Side-chain recognition between a minibinder and the ELMO domain of human ELMO3

The target is the ELMO domain of human engulfment and cell motility protein 3: EQREQLQVLRQAAFEVEGESSGAGLSADRRRSLCAREFRKLGFSNSNPAQDLERVPPGLLALDNMLYFSRNAPSAYSRFVLENSSREDKHECPFARGSIQLTVLLCELLRVGEPCSETAQDFSPMFFGQDQSFHELFCVGIQLLNKTWKEMRATQEDFDKVMQVVREQLARTL

The starting design is a minibinder of 90 residues: SKLEELRSIIESFVEDHNSAMRALRRADPSNKEEIREVRDSGKRTALNYLNMVERVGRQSSDPDVQEVVRMFRKEYLLASRLLDLIAEQR

Modelled complex:
């Protein structure tokens, strides 16, 4: 299921409707194409599942990325297009950024910190499967891309950019 | 019970808030009046739910009821601000 969801994310970014990426290629060639496309999305290498496993809550981050791709497809495509065809080291890494933004939002909203049985009973109604968290992610990921460009950031600047995004989101929340 | 009352109110709030966010995503981005109308309607609906929750809170001294009211106040503020943020990005 996680592998299938990752393919949906990749396909939404790089495949034109009605085309089948890699049709007619050998299995080795198809794997190489997919690995390159995941790299362009900002995953660390050819195994994007490892990026998700290193940062709890990784599956929530994947859910956020899928939500963005499905519910704001023009914004998702623009983000990917702007940042996947460059060789100038100023590309904003969508996957790395999405994972860290998810962590940041959980910290700002204090997700998973119920203090009483009553709070635990009511908390699932506000978060977890909550469309609001996913929508806030969509706001934040676009803010991340904008901030990245304004700072003319490179990968060495990642932590500095994330701190600016955290501060802006904290003021807004 | 008052807690069951709050659960029902909050469940309806979640459904209506999700619907408002969905409507903002579906609105034509060139139709700024529609976007403002959907945003404002969603914010008014959320405020109506806050008033209902506050009314239940005034009817009870139960610490559990008061905790849920406090939780909802935070959620209301977030919900209202989120509608503004989504509309602004449209």
């Amino acid at each position: 299921e996680q592998r299938e969801q990752l393919q949906v994310l990749r396909q939404a970014a790089f495949e034109v409707e009605g085309e089948s990426s890699g049709a007619g290629l050998s299995a080795d060639r198809r794997r190489s194409l997919c690995a390159r496309e995941f790299r362009k999305l900002g995953f660390s290498n050819s195994n994007p599942a490892q990026d998700l496993e290193r940062v709890p809550p990784g599956l929530l981050a994947l859910d956020n990325m899928l939500y963005f791709s499905r519910n704001a497809p023009s914004a998702y495509s623009r983000f990917v297009l702007e940042n996947s065809s460059r060789e100038d080291k100023h590309e904003c890494p969508f996957a790395r950024g999405s994972i860290q933004l998810t962590v940041l939002l959980c910290e700002l909203l204090r997700v998973g910190e119920p203090c009483s049985e009553t709070a635990q009973d009511f908390s699932p109604m506000f978060f977890g499967q909550d469309q609001s968290f996913h929508e806030l992610f969509c706001v934040g990921i676009q803010l991340l891309n904008k901030t990245w460009k304004e700072m003319r950031a490179t990968q060495e600047d990642f932590d500095k950019v994330m701190q600016v995004v955290r501060e802006q989101l904290a003021r807004t929340l | 019970s008052k807690l069951e009352e709050l659960r029902s109110i909050i469940e309806s709030f979640v459904e209506d808030h999700n619907s408002a966010m969905r409507a903002l995503r579906r609105a034509d981005p060139s139709n700024k009046e529609e976007i403002r109308e959907v945003r404002d309607s969603g914010k008014r609906t959320a405020l109506n739910y806050l008033n209902m929750v506050e009314r239940v809170g005034r009817q009870s001294s139960d610490p559990d009821v008061q905790e849920v009211v406090r939780m909802f106040r935070k959620e209301y503020l977030l919900a209202s601000r989120l509608l503004d943020l989504i509309a602004e990005q449209r």

The site is a largely helical surface of the target. At one end, target residues F122, M125 and F126 form a hydrophobic patch, covered by L3, R7, I10 and E11 from the binder's first helix and by V68, M71, F72 and E75 from its third. A polar, acidic stretch follows, where target D130, Q131, S132 and E135 lie near binder residues including N18, M21 and R25. Beyond it, binder L82, L85 and Q89 meet target L136, V139, Q142 and T172.

All structures and effects described here come from computation, not from experiment. Each round modifies the running best, initially the starting design, and is judged against it.

Round 1 combines M21I, A27V and R90L, and the model output is essentially unaltered binding to the target. In the first helix, M21 lies against target Q131, S132 and E135, whereas the shorter, branched isoleucine keeps only E135. Binder positions 27 and 90 are in loops and make no lasting contact with the target before or after. The reduced reach at position 21 has no evident cost in this combination, and none of the substitutions is kept.

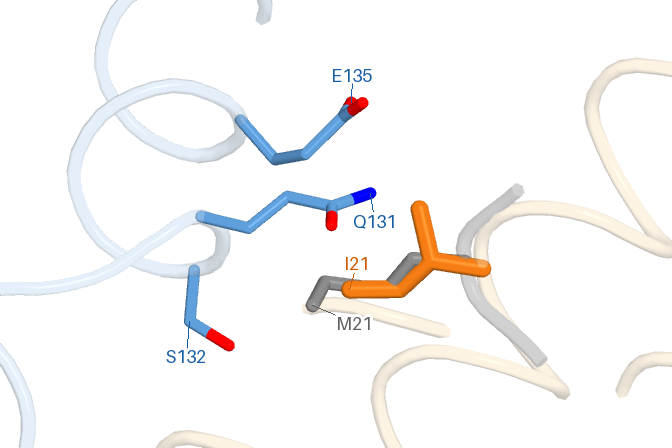
M21I beside target Q131, S132 and E135, with the old side chain in gray, the new one in orange and target residues in blue. These views use one predicted model apiece and draw its polar contacts as dashes; some don't hold up in repeat predictions, and the text doesn't count them.

Round 2 adds R81V to the binder, which should make binding much weaker. The arginine, in the third helix, only grazes target T172, and the valine only grazes T172 and L173, so the local contacts do not explain so large a loss. Valine's poor helix propensity or the removal of a positive charge may contribute, and farther away binder R7 and E11 both lose target M125. The arginine stays.

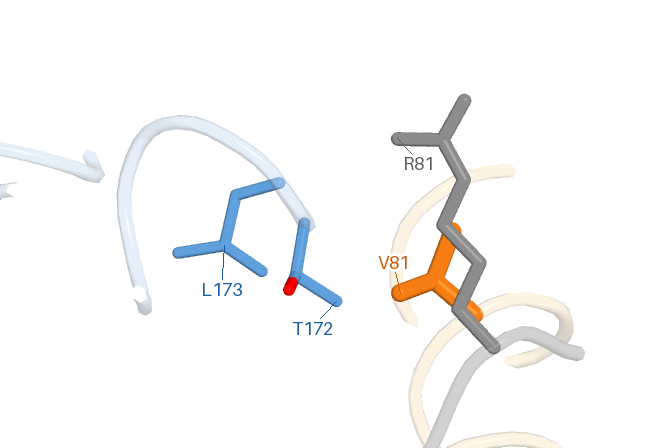
R81V with target T172 and L173.

Under R7N, in round 3, binding to the target is predicted to be about the same. R7, in the first helix, forms a salt bridge with target D121 and rests on F122 and M125, while asparagine retains only F122. This suggests that the salt bridge adds little, as is common for ion pairs that compete with water, although small shifts in the neighboring packing could mask a loss. The running best is unchanged.

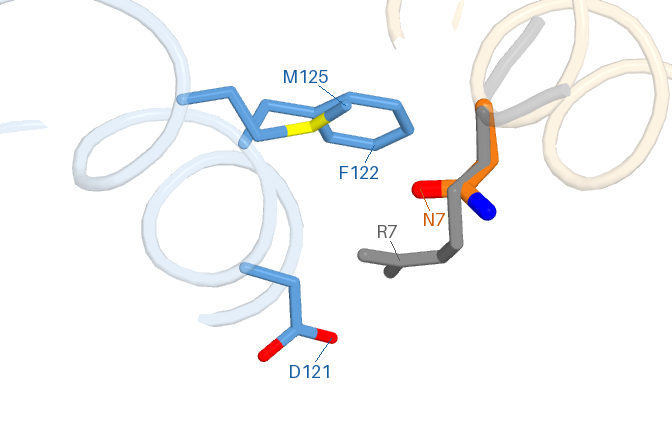
R7N with target D121, F122 and M125.

For E75G, in round 4, the model indicates impaired binding. E75, in the third helix, leans on target F126 but also places its negative charge near target D130. Glycine removes that repulsion along with nearly all the contact with F126. The lost packing, together with the flexibility that glycine brings to a helix, probably outweighs any electrostatic relief, and the substitution is dropped.

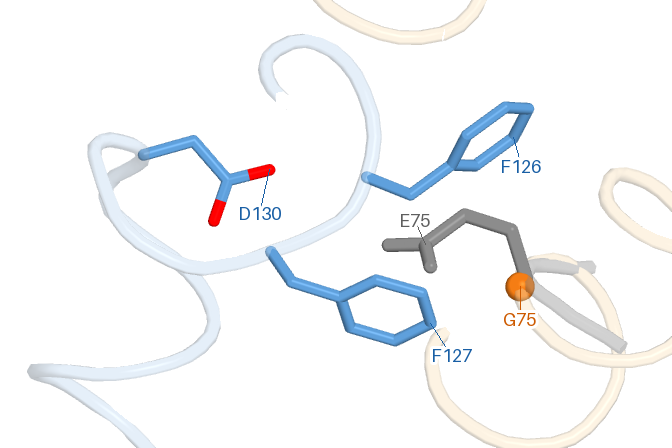
E75G with target F126, F127 and D130.

Round 5 introduces E67H, which is predicted to make binding weaker, though with some doubt. The glutamate, early in the third helix, hydrogen bonds to target S116. Histidine instead sits against target C115 and A119, and binder M71 loses its contact with A119 and F122. The ring may be a poor exchange for a hydrogen bond and a well-seated neighbor. E67 is retained.

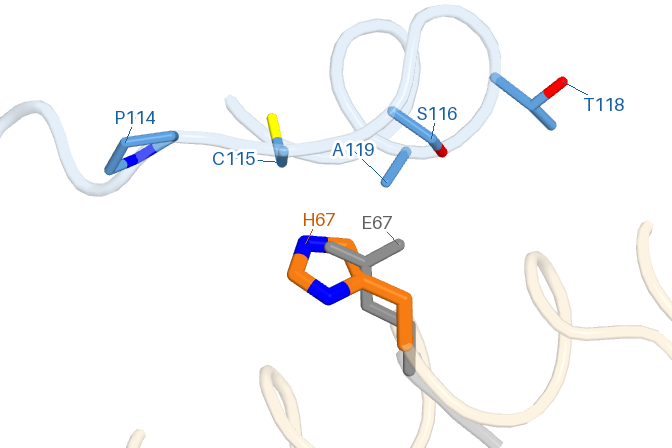
E67H with target P114, C115, S116, T118 and A119.

Under V14M, in round 6, computed binding is essentially unaffected. The valine, in the first helix, makes only glancing contact with target M125. Methionine extends toward F126 and D130 as well, but just as loosely. Extra hydrophobic length apparently gains little unless it settles against a surface, and the valine remains.

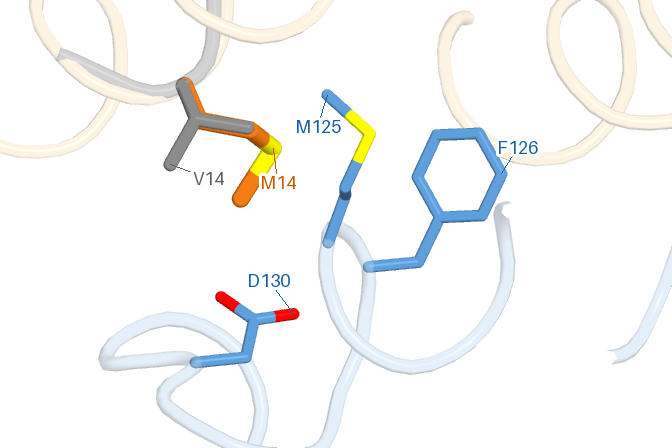
V14M with target M125, F126 and D130.

Round 7 tests R81K, and the model output is improved binding to the target. Where arginine only brushes target T172, lysine rests against it, and the other contacts are unchanged. Lysine keeps the positive charge and a long aliphatic stem, and its smaller end group plausibly fits this edge of the site better than the broad guanidinium does. The design with K81 becomes the running best.

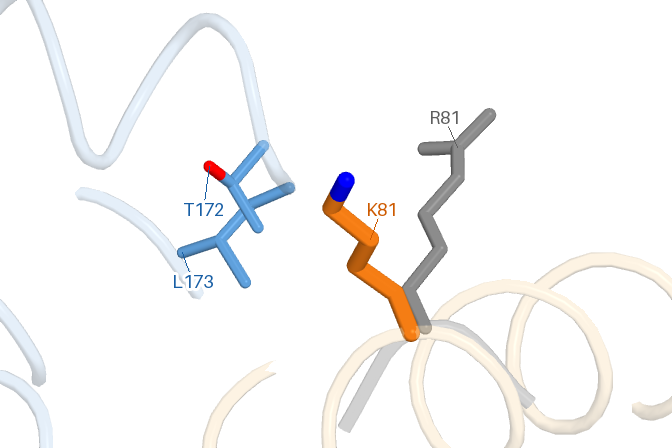
R81K with target T172 and L173.

Adding K81T in round 8 should make binding weaker. Threonine still lies against target T172, so that contact alone cannot account for the advantage of lysine. The first helix also changes its contacts: binder R7 loses its salt bridge to target D121, and binder I10 and E11 lose target M125. Taken with the valine result, this suggests that position 81 prefers a long, positively charged, helix-compatible residue to a short β-branched one. K81 is kept.

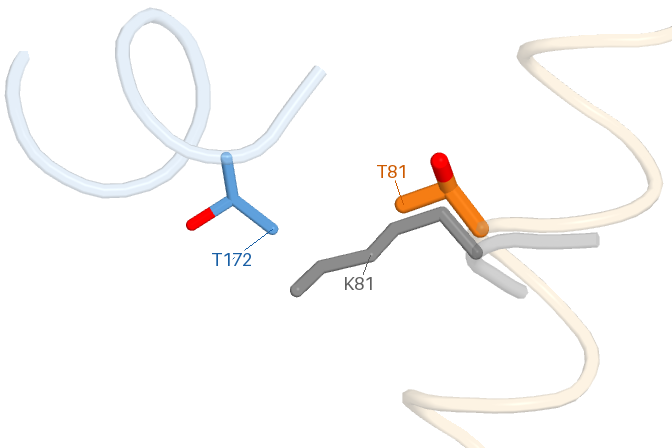
K81T with target T172.

Under A79W, in round 9, predicted binding is far worse. The alanine, in the third helix, has no persistent contact with the target, while tryptophan reaches target F126, D130 and S132. Established contacts disappear as it does so, with binder M71 losing F126, N18 its packing against Q131, and M21 its packing against E135. The indole seems to act as a wedge between surfaces that already fit, and it is not carried forward.

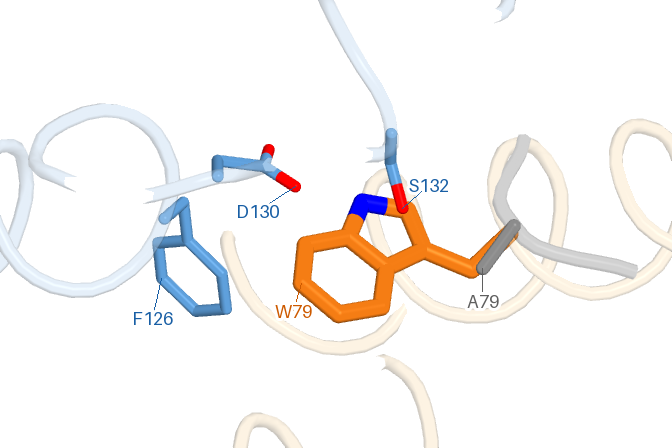
A79W with target F126, D130 and S132.

Round 10 combines V68I, E75G and L78F, all in the third helix, and the model points to probably impaired binding. Isoleucine extends the reach of position 68 from target F122 to A119 and F126 as well. L78 meets target F127 and L173, whereas phenylalanine meets L109, S132, L136 and L173. Glycine gives up the glutamate's packing against target F126 and F127 and, in this pose, a hydrogen bond to the F127 backbone. Its showing in round 4 makes it a suspect, but the effects cannot be separated here. The whole set is discarded.

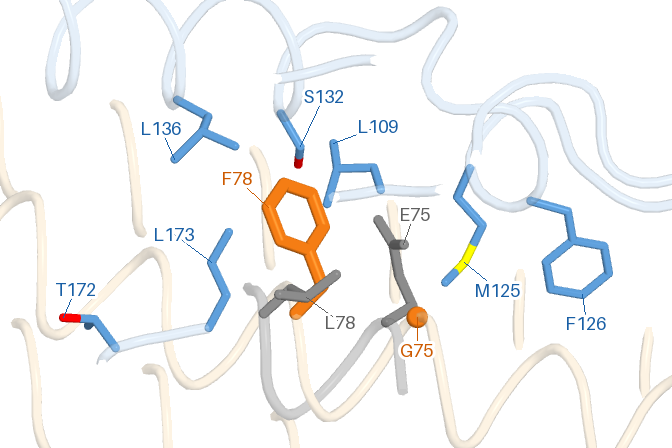
L78F and E75G with target L109, M125, F126, S132, L136, T172 and L173.

Adding M21F in round 11 should make binding no different. Phenylalanine covers the same target residues as methionine, namely Q131, S132 and E135. Nearby, binder V14 gains contact with target D130, and binder N18 gains hydrogen bonds to the backbone of target Q129 and Q131. There is evidently room for a ring, but these additions bring no clear benefit, and the running best stands.

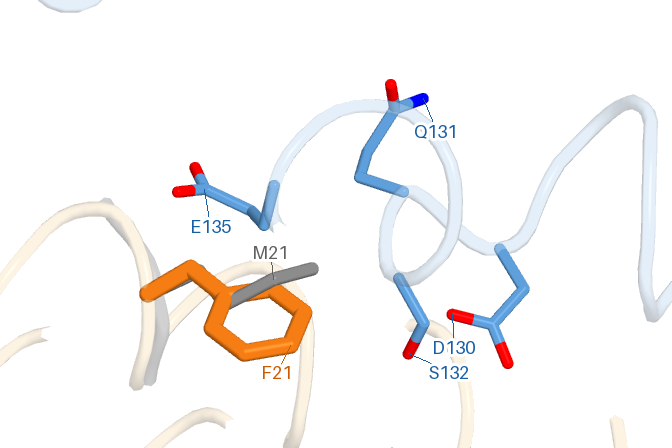
M21F with target D130, Q131, S132 and E135.

Under L6Y, in round 12, modelled binding is largely unaffected. The leucine, near the start of the first helix, only skims target F122, and tyrosine makes fuller contact with it. However, binder I10 loses F122 and M125 while gaining target P124, and the salt bridge from binder R7 is lost. The ring appears to redistribute packing over the hydrophobic patch without a net gain, and L6 stays.

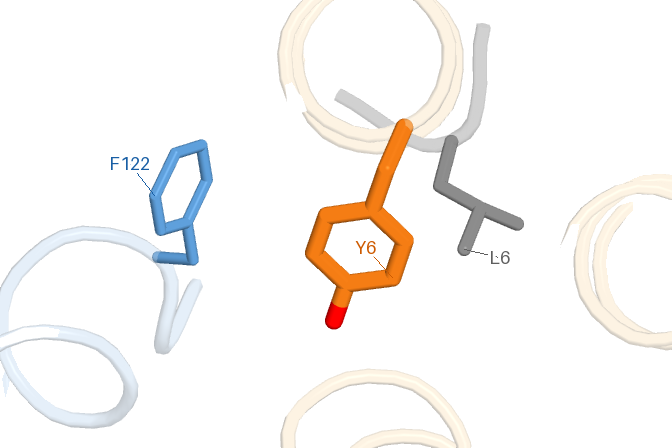
L6Y with target F122.

For L82Q, in round 13, the model output is severely impaired binding. L82, in the third helix, nestles among target F127, S132, E135 and L136. With glutamine the binder cannot be placed reliably on the target, so no new contacts can be assigned. A likely reason is that an amide pays heavily for leaving water to enter a space suited to leucine. The leucine is retained.

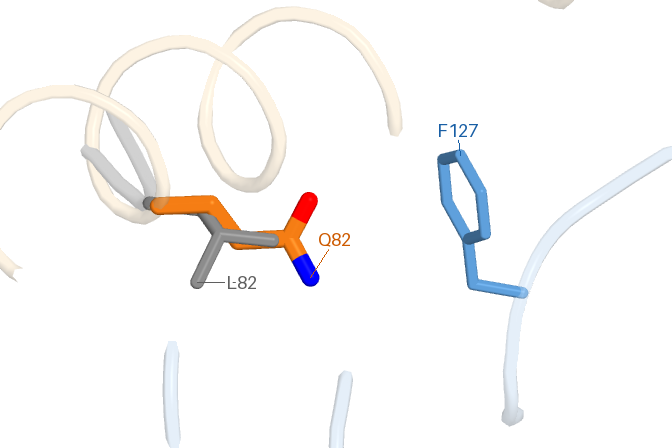
L82Q with target F127, the old binder superimposed on the new pose.

Adding M21Y in round 14 should make binding tighter. Tyrosine preserves the methionine's contacts with target Q131, S132 and E135 and adds a hydrogen bond to S132. Binder V14 and N18 make the same gains as with phenylalanine, which gave no improvement, so the hydroxyl is the likeliest source of the benefit. The salt bridge between binder R7 and target D121 is lost, again suggesting that it is dispensable. Y21 joins K81 in the running best.

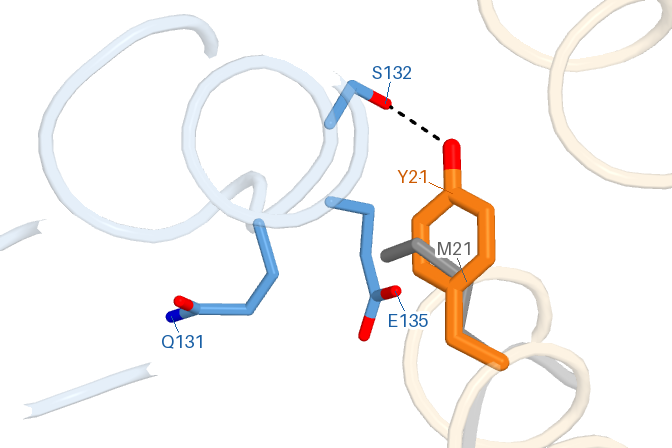
M21Y with target Q131, S132 and E135.

Under S41A, in round 15, binding is expected to be unaffected. Position 41 lies in the binder's second helix, where neither serine nor alanine engages the target. Alanine generally favors helices, but any such effect does not show at the interface, and the running best is left as it is.

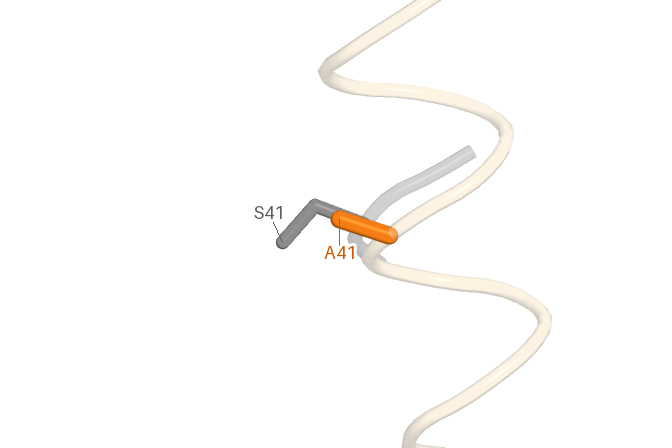
S41A, with no target residue near enough to be drawn.

Round 16 combines S41A, E75Q and R90L, and the model indicates slightly improved binding. Binder positions 41 and 90 remain out of steady contact with the target. In the preceding design, E75 rests on target F126 and hydrogen bonds to S132, with its charge close to D130. Glutamine keeps F126 and hydrogen bonds to D130 instead, while binder F72 regains contact with F126. Replacing a repulsion with a hydrogen bond, without the loss of packing seen with glycine, is a plausible explanation, but E75Q is not tested alone and the gain belongs to the set. All three are kept.

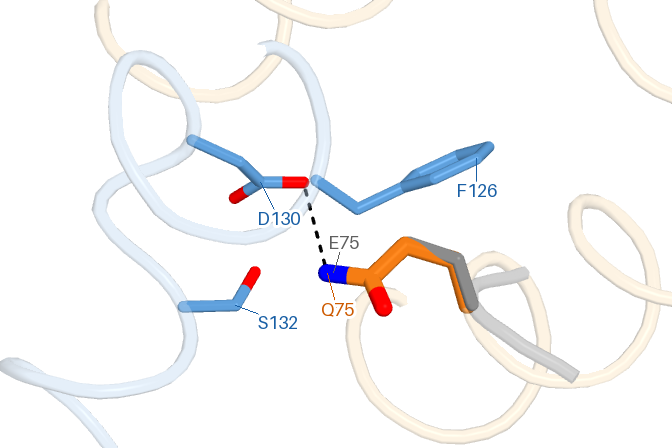
E75Q with target F126, D130 and S132.

The best design overall carries M21Y, S41A, E75Q, R81K and R90L. It has a confidently modelled interface and is predicted to bind far better than the starting design.

Its sequence is: SKLEELRSIIESFVEDHNSAYRALRRADPSNKEEIREVRDAGKRTALNYLNMVERVGRQSSDPDVQEVVRMFRKQYLLASKLLDLIAEQL

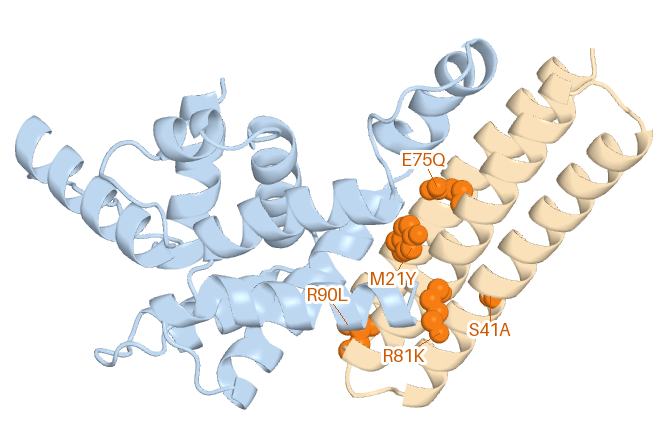
The whole final complex, with the target in pale blue, the binder in pale orange and the side chains that differ from the start as orange spheres.

The predictions favor a binder that lays two helices across this site and matches its changing chemistry. Over target F122, M125 and F126, the interface rests on hydrophobic side chains at binder L3, I10, V68, M71 and F72, bordered by hydrogen bonds from binder D64 and E67 to target T118 and S116. The polar middle favors side chains that both pack and hydrogen bond: tyrosine at binder position 21 for target S132 and, less certainly, glutamine at 75 for target D130. Alongside them, binder N18 bonds to the target backbone and R25 pairs with target E135. At the far end, the favored design has leucine at 82 against target L136 and lysine at 81 against target T172, with binder L85 and Q89 covering target V139.

The predictions argue against a polar replacement for binder L82, a bulky residue at 79, short β-branched residues at 81, glycine at 75 and probably histidine at 67. They are largely indifferent to added bulk at 6 and 14 and to the salt bridge from position 7. On this target they favor modest substitutions that preserve existing packing while refining its fit or supplying a hydrogen bond.